The target is an AraC family transcriptional regulator from Solobacterium moorei.

Target sequence: MTYSQNQMIIMKTTDYIAQHYQDSIPLSKLLQIANMPKSYYLRLFRQYIGTTPHNYLLSLHITKAKEYLEITSMTIHEIACILGFTDDAAFSNCFRATMKTSPFQYLKNAITKQQIQ

Starting nanobody, numbered sequentially along the chain: QVQLQESGGGLVQPGGSLRLSCAASGFIFSLVSMSWVRQAPGEGREWVSYIDPDGTETYYADSVKGRFTIARDNVKNTLYLLMDSLKSDDTAVYYCARNIIFFPPGDDDSAYDVWGQGTQVTVSS

Computed backbone of the complex, before any changes:
């Protein structure tokens, strides 16, 4: 499968988001990479990815949080810090809104599944 | 523009197998999560399975665990559902759907922004 030029441009901006997810990513930086007017970029991003650039970044944050909870002994505070959240409550609220369970409950469920097998 | 097209449904006996396919076009398939959702006659939609963008995380409804397998081919932009050990309760229209979030959304229809037309699966002797 080959991608169109516009699809490749959107992919460059998702690559940038994935490489810099721990930092603040201003929309102006994504527009600079895409070399497009704001409204056109946001329309294409939604068309090709299905959400906004900020929600895409949020999904990456939650995906990384799941990995840290499953693989490491990092505390909730350490995870919130490494992912760039302003505080533990901001992280926990975001995680719960997305995953429909708290970070603590998620970790507890993952440990239980491991012990059953 | 953005399109999902299911295929592979049909009539099968209990204990039989089917493979559903969903052809995706008009978006960057490899960067999005996808789900299968089914709807039996007179019932609401029931989430069946979810797969993340690279195919490494998969989730299943309890009713199909161990019998169904979700897979994706990011080169061919195709989503699959391999259904084994089919039961009459599996009779439904099966839809593929593009998730707007990166976790299994369950039965919440607002978590999907693109749906296919559906393919009928009928399990009867």
């Amino acid at each position: 499968m080959t991608y169109s030029q516009n699809q490749m441009i959107i992919m460059k901006t998702t690559d940038y988001i994935a490489q810099h997810y721990q930092d603040s990513i201003p929309l102006s930086k994504l527009l600079q990479i895409a070399n497009m007017p704001k409204s056109y970029y946001l329309r294409l991003f939604r068309q090709y990815i299905g959400t906004t650039p900020h929600n895409y970044l949020l999904s990456l944050h939650i995906t990384k949080a799941k990995e840290y909870l499953e693989i490491t002994s990092m505390t909730i505070h350490e995870i919130a810090c490494i992912l760039g959240f302003t505080d533990d409550a901001a992280f926990s609220n975001c995680f719960r809104a997305t995953m429909k369970t708290s970070p603590f409950q998620y970790l507890k469920n993952a440990i239980t599944k491991q012990q059953i097998q | 523009q953005v399109q999902l097209q299911e295929s592979g449904g049909g009539l099968v006996q209990p204990g039989g197998s089917l493979r559903l396919s969903c052809a995706a076009s008009g978006f960057i398939f490899s960067l999005v999560s996808m789900s299968w959702v089914r709807q039996a006659p007179g019932e609401g939609r029931e989430w069946v399975s979810y797969i993340d963008p690279d195919g490494t995380e998969t989730y299943y409804a309890d009713s199909v665990k161990g019998r169904f397998t979700i897979a994706r081919d990011n080169v061919k932009n195709t989503l699959y559902l391999l259904m084994d050990s089919l039961k009459s309760d599996d009779t439904a229209v099966y839809y593929c759907a593009r998730n707007i979030i990166f976790f299994p959304p369950g039965d919440d229809d607002s978590a999907y922004d693109v749906w296919g037309q559906g393919t009928q699966v009928t399990v009867s002797s």

All structures and binding effects here are model predictions, so experiments could show something different.

## Mutant 1: Val32→Met, Tyr59→Val, Phe103→Asn

In the starting binder, our first parent sequence, Val32 in CDR1 rests on target Ile49, Tyr59 in CDR2 grazes target Lys66 and Tyr106, and Phe103 in CDR3 lies against target Thr98 and Met99. Together, Val32→Met, Tyr59→Val and Phe103→Asn are predicted to leave the nanobody a far weaker binder. No reliable bound structure emerges. Losing the Phe103 ring may matter, but the three effects cannot be separated.

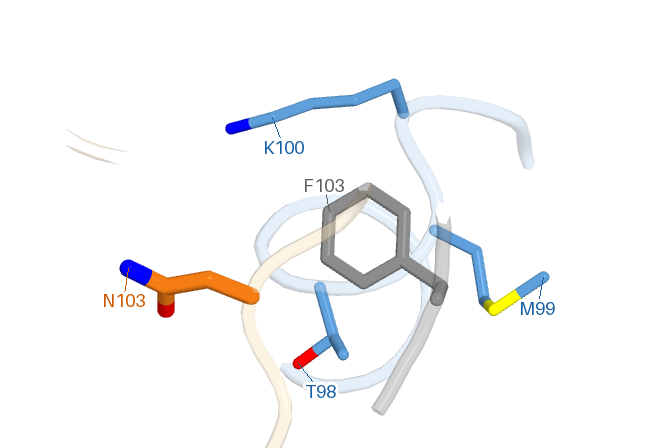
Phe103→Asn is overlaid on the parent pose near target Thr98, Met99 and Lys100, with the old side chain gray, the new one orange and target residues blue. Throughout, dashed lines are the polar contacts of just the one model drawn; the text counts only contacts that most of the models share.

## Mutant 2: Asp113→His

Asp113, in the binder's CDR3, only brushes target Gly50. Per the model, Asp113→His probably impairs recognition of the target severely. The binder's placement becomes uncertain, an effect that so faint a contact does not explain.

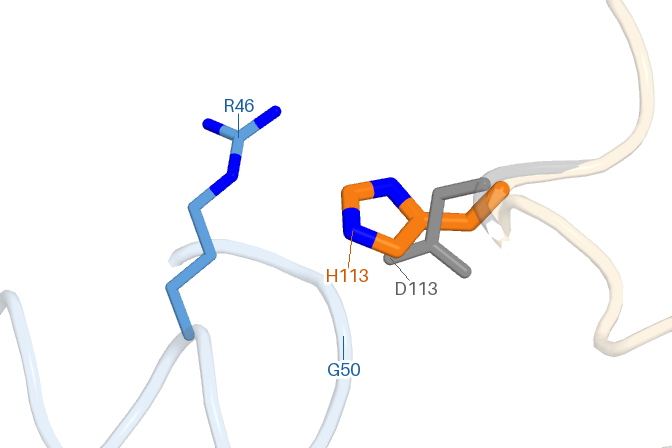
Asp113→His is overlaid on the parent pose beside target Arg46 and Gly50.

## Mutant 3: Arg98→Asn

Arg98 in CDR3 hydrogen-bonds to the backbone of target Gln47 and leans on target Gly50. Introduced into this binder, Arg98→Asn is a major setback for predicted binding. The model finds no convincing arrangement of the complex. Asparagine can donate hydrogen bonds too, but is probably too short to reach the same backbone.

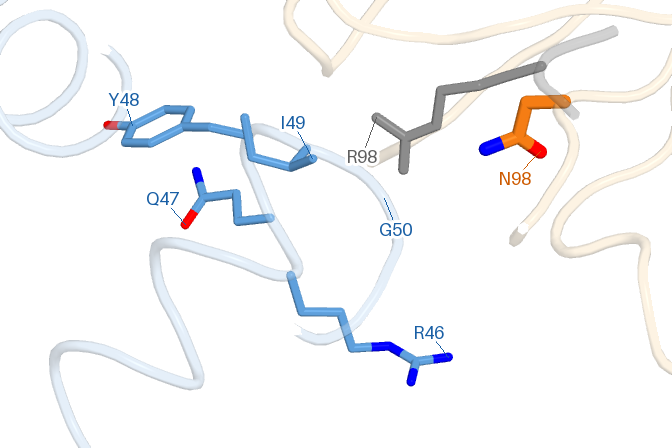
Arg98→Asn is shown with the target stretch from Arg46 to Gly50.

## Mutant 4: Leu31→Asn

Leu31 in CDR1 sits against target Thr14 and Ile49. The Leu31→Asn mutant is expected to bind much less avidly than the parent sequence. Its contacts cannot be assigned with confidence. Asparagine resembles leucine in shape, so the likely trouble is burying a polar amide against a largely nonpolar patch.

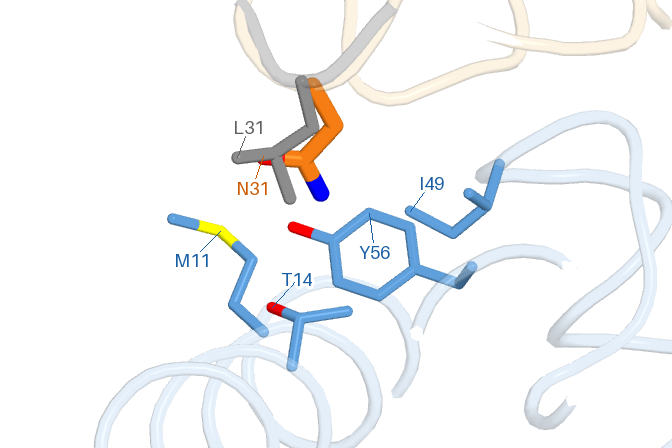
Leu31→Asn is superimposed on the parent pose among target Met11, Thr14, Ile49 and Tyr56.

## Mutant 5: Leu31→Gly, Phe102→Tyr, Phe103→Thr

Binder Leu31 meets target Thr14 and Ile49, while in CDR3, Phe102 touches target Tyr56 and Ser59, and Phe103 touches target Thr98 and Met99. According to the prediction, the mutant combining Leu31→Gly, Phe102→Tyr and Phe103→Thr binds far worse than the parent sequence. It has no dependable pose. Removing hydrophobic bulk from two loops is a plausible cause, though no single swap can be blamed.

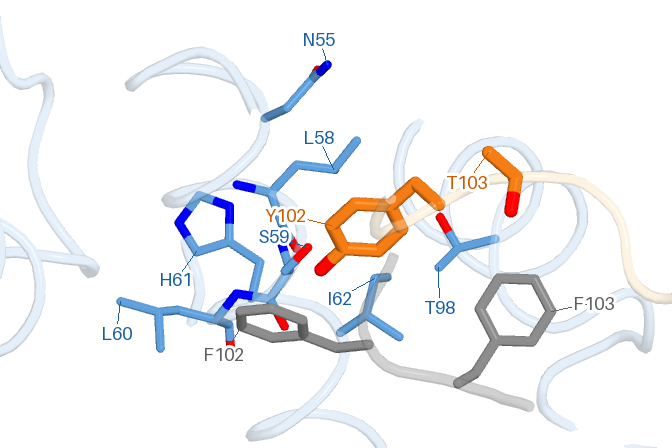
Phe102→Tyr and Phe103→Thr are overlaid on the parent pose near target residues including Ser59, Ile62 and Thr98.

## Mutant 6: Ile28→Ala

Ile28 in CDR1 nestles among target Gln7, Ile10, Met11, Tyr48 and Ile49, and its backbone hydrogen-bonds to that of Tyr48. Versus the parent sequence, Ile28→Ala is computed to bind far worse. The model no longer settles on a binding mode. Alanine retains the backbone groups, so the loss probably comes from leaving a hydrophobic pocket unfilled.

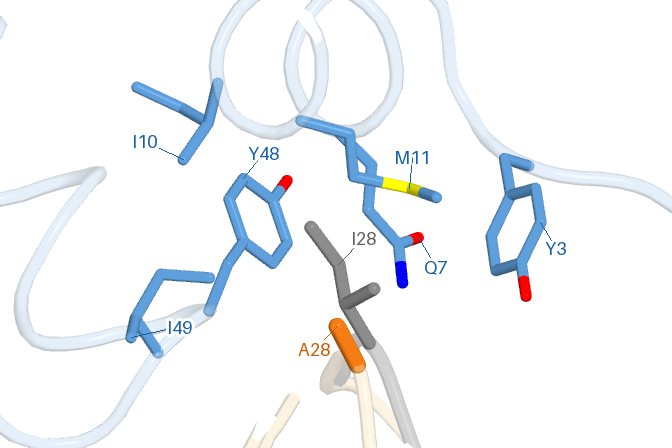
Ile28→Ala is shown amid target Tyr3, Gln7, Ile10, Met11, Tyr48 and Ile49.

## Mutant 7: Leu31→Lys

This swap puts a positive charge where binder Leu31 touches target Thr14 and Ile49. Leu31→Lys leaves the nanobody a much weaker binder in the prediction, without a trustworthy pose. Lysine has a long hydrocarbon stem, but its charged tip is presumably costly to take out of water.

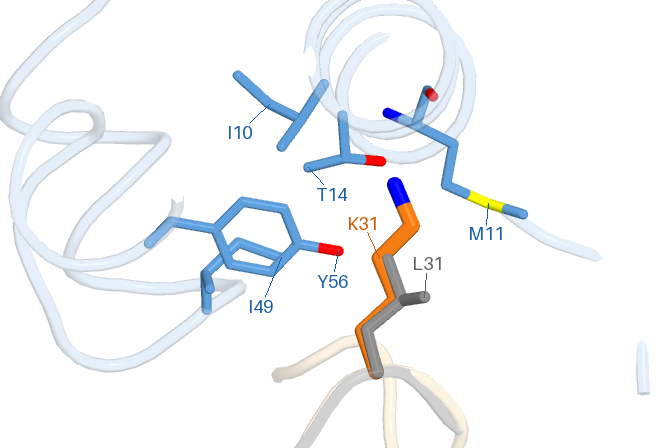
Leu31→Lys is laid over the parent pose near target Ile10, Met11, Thr14, Ile49 and Tyr56.

## Mutant 8: Asp113→Leu

Here a hydrophobic residue replaces binder Asp113, which skims target Gly50. Per the model, Asp113→Leu probably impairs recognition greatly. No clear bound position remains. Histidine and leucine both remove a negative charge and add bulk, so aspartate may help shape CDR3, although the target contacts cannot confirm this.

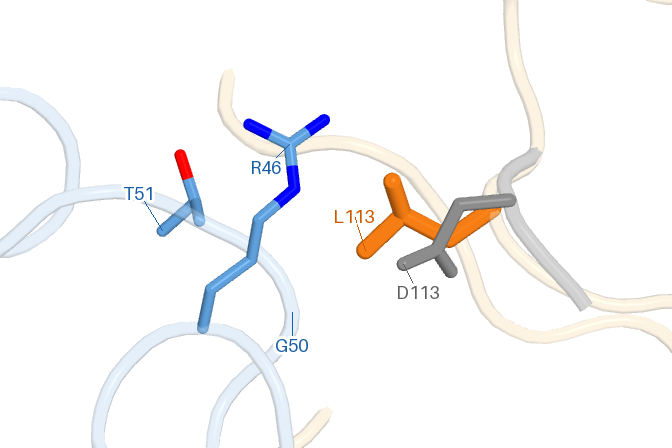
Asp113→Leu is overlaid on the parent pose beside target Arg46, Gly50 and Thr51.

## Mutant 9: Gly26→Tyr, Val32→Leu, Arg98→Gly

Gly26 in CDR1 lightly touches target Gln7, Gln47 and Tyr48. Binder Val32 contacts target Ile49, and binder Arg98 engages target Gln47 and Gly50. Introduced together, Gly26→Tyr, Val32→Leu and Arg98→Gly are a large setback for predicted binding. The complex is too uncertain to inspect. Given mutant 3, losing arginine could suffice, but crowding in CDR1 may contribute.

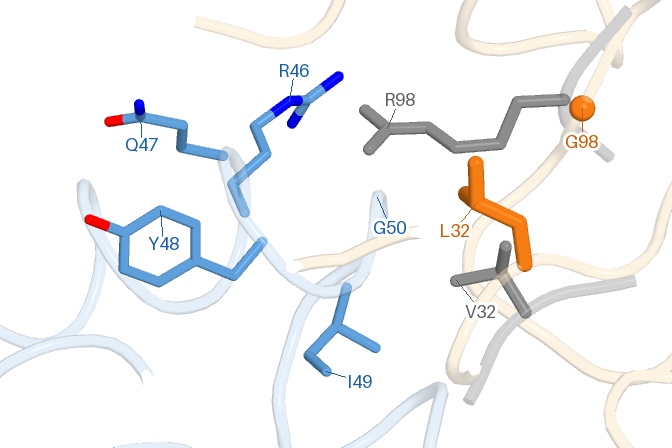
Arg98→Gly and Val32→Leu are superimposed on the parent pose along target Arg46 to Gly50.

## Mutant 10: Leu31→Gln

Glutamine offers a longer amide than asparagine where binder Leu31 meets target Thr14 and Ile49. The Leu31→Gln mutant is expected to bind far less avidly than the parent sequence. It cannot be placed reliably on the target. With asparagine, lysine and glutamine faring alike, this patch appears to need a nonpolar partner.

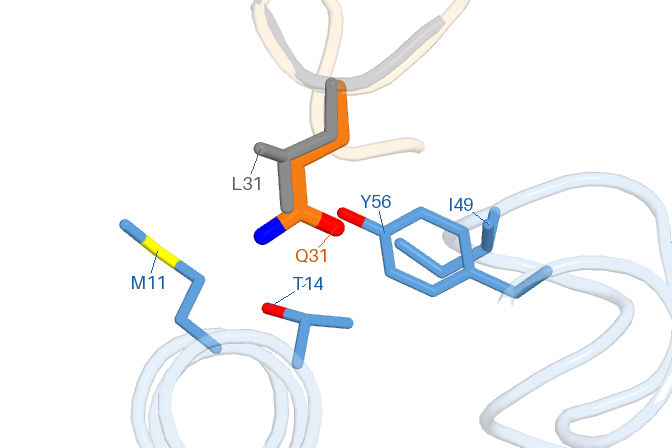
Leu31→Gln is laid over the parent pose near target Met11, Thr14, Ile49 and Tyr56.

## Mutant 11: Phe102→His

The ring of binder Phe102 lies against target Tyr56 and Ser59. According to the prediction, the Phe102→His mutant binds much worse than the parent sequence. Its bound geometry is unresolved. Histidine is aromatic but smaller and more polar, suggesting that a ring alone is not enough here.

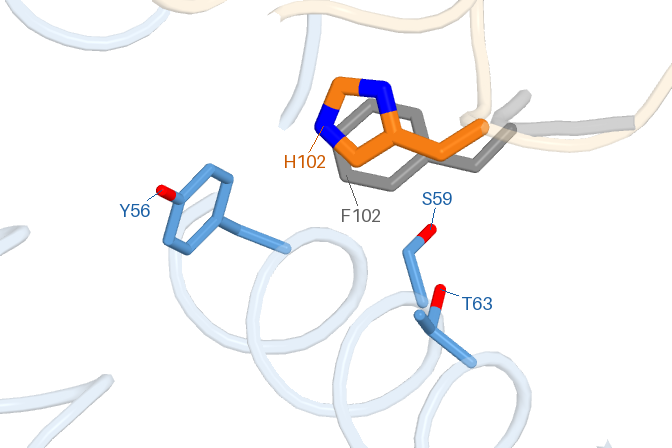
Phe102→His is shown beside target Tyr56, Ser59 and Thr63.

## Mutant 12: Glu57→Asp

Glu57 in CDR2 forms a salt bridge with target Lys66 but also sits near the negatively charged target Glu70. Versus the parent sequence, Glu57→Asp is predicted to bind better. Asp57 keeps the salt bridge and is no longer close to Glu70, so the shorter side chain probably preserves attraction while easing repulsion. This mutant becomes the parent sequence.

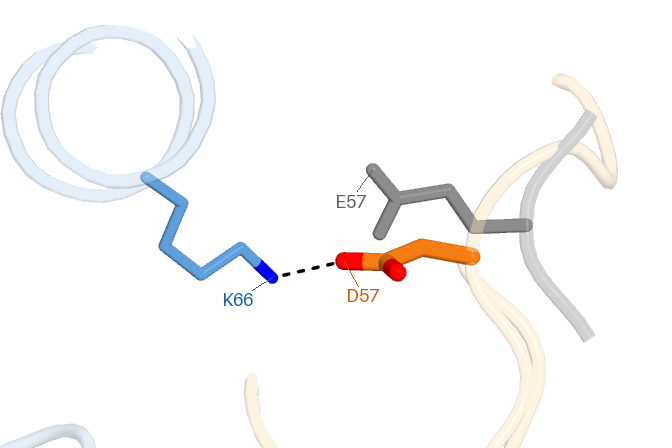
Glu57→Asp is shown with target Lys66.

## Mutant 13: Phe103→Pro

In the new parent sequence, binder Phe103 still rests on target Thr98 and Met99. Phe103→Pro is predicted to leave the nanobody a weaker binder, and is not kept. Proline makes no lasting target contact. Binder Arg98 and Phe102 also lose their packing against target Gly50 and Tyr56, respectively, and binder Ile100 loses a backbone hydrogen bond to target Thr51. Proline's constrained backbone may therefore disturb much of CDR3.

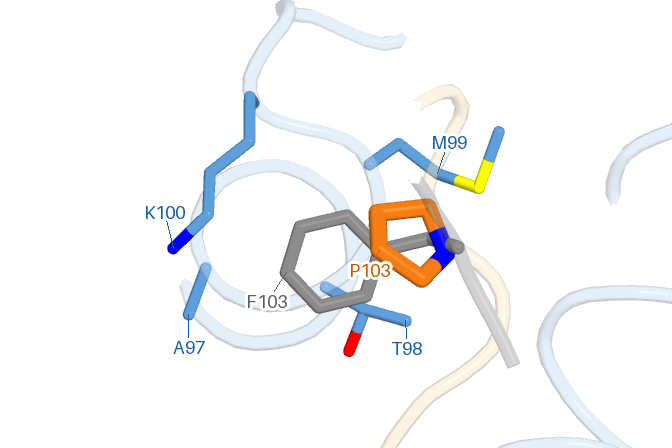
Phe103→Pro is shown near target Ala97, Thr98, Met99 and Lys100.

## Mutant 14: Phe27→Leu, Ile100→Thr, Tyr112→Phe

Phe27 in CDR1 leans on target Tyr48. In CDR3, Ile100 makes a backbone hydrogen bond to target Thr51, and Tyr112 has no consistent target contact. Per the model, combining Phe27→Leu, Ile100→Thr and Tyr112→Phe probably enhances recognition of the target.

Leu27 stays against target Tyr48 and adds a backbone hydrogen bond to target Gln7, while binder Val2 gains contact with target Gln47. Thr100 keeps the bond to Thr51, and Phe112 remains unengaged. The smaller leucine may let CDR1 settle closer, but no swap is tested alone. All three join Asp57 in the parent sequence.

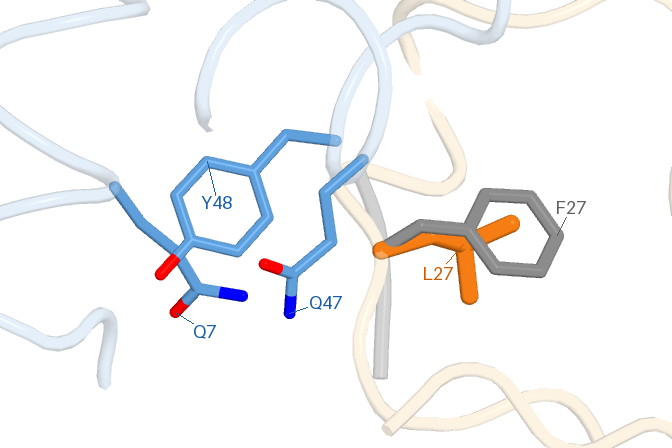
Phe27→Leu is shown with target Gln7, Gln47 and Tyr48.

## Mutant 15: Phe103→Pro in the updated parent

Binder Phe103 now touches target Ser59, Ile62, Thr63 and Lys66 as well as Thr98 and Met99. Introduced into this binder, Phe103→Pro is a severe setback for predicted binding. This time no credible pose survives. The penalty exceeds that in mutant 13, perhaps because the ring now supports more of the interface.

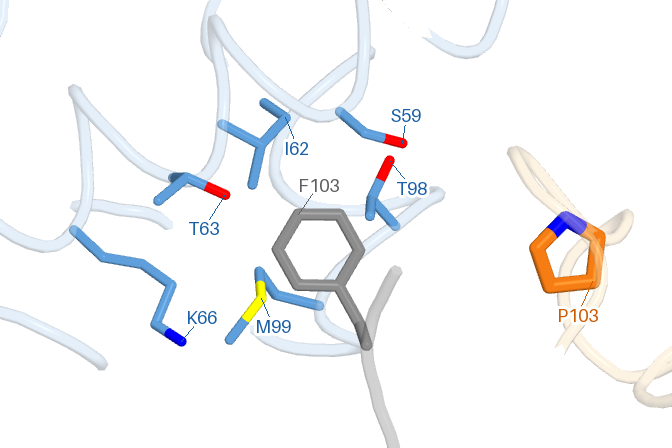
Phe103→Pro is overlaid on the parent pose among target Ser59, Ile62, Thr63, Lys66, Thr98 and Met99.

## Mutant 16: Asp54→Ser

Asp54 in CDR2 makes no persistent contact with the target. The Asp54→Ser mutant is expected to bind more avidly than the parent sequence, and the swap is kept. Serine has no regular partner either, so contacts do not explain the gain. An indirect effect on loop shape or charge is possible.

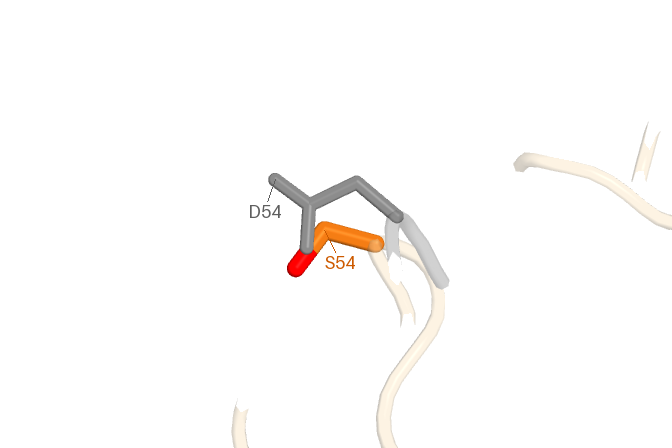
Asp54→Ser is shown with no target residue near enough to draw.

## What the predictions favor

The best design is mutant 16, carrying Phe27→Leu, Asp54→Ser, Glu57→Asp, Ile100→Thr and Tyr112→Phe. It is predicted to bind far better than the starting nanobody, though its interface is modelled with only moderate confidence.

Final sequence: QVQLQESGGGLVQPGGSLRLSCAASGLIFSLVSMSWVRQAPGEGREWVSYIDPSGTDTYYADSVKGRFTIARDNVKNTLYLLMDSLKSDDTAVYYCARNTIFFPPGDDDSAFDVWGQGTQVTVSS

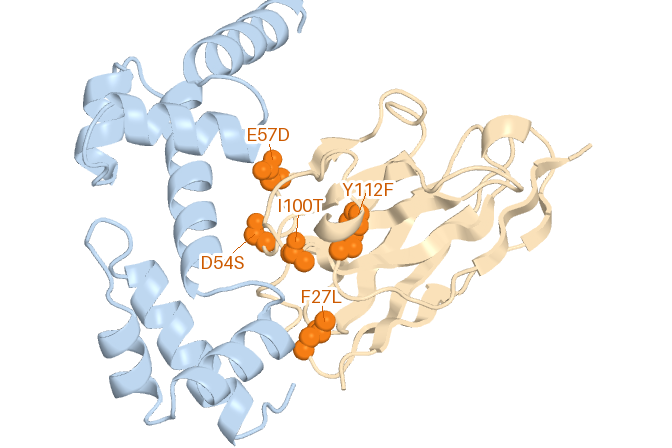
The final complex shows the target in pale blue and the binder in pale orange, with side chains that differ from the start as orange spheres.

The predictions favor a hydrophobic CDR1 around target Tyr48 and Ile49. Bulky aliphatic side chains at binder Ile28 and Leu31 carry this patch, flanked by Leu27 and Val32. In CDR3, they favor the long Arg98 reaching the target backbone at Arg46 and Gln47, and a backbone hydrogen bond from position 100 to target Thr51. Large nonpolar rings suit binder Phe102, against target Tyr56 and Ser59, and Phe103, against target Ile62, Thr98 and Met99. In CDR2, the short acidic Asp57 is the preferred partner for target Lys66, and serine is preferred to aspartate at 54.

On the binder, the predictions argue against shrinking Ile28, shortening Arg98, and placing polar or charged residues at 31, histidine at 102 or proline at 103. They also favor keeping Asp113, however little of the target it touches.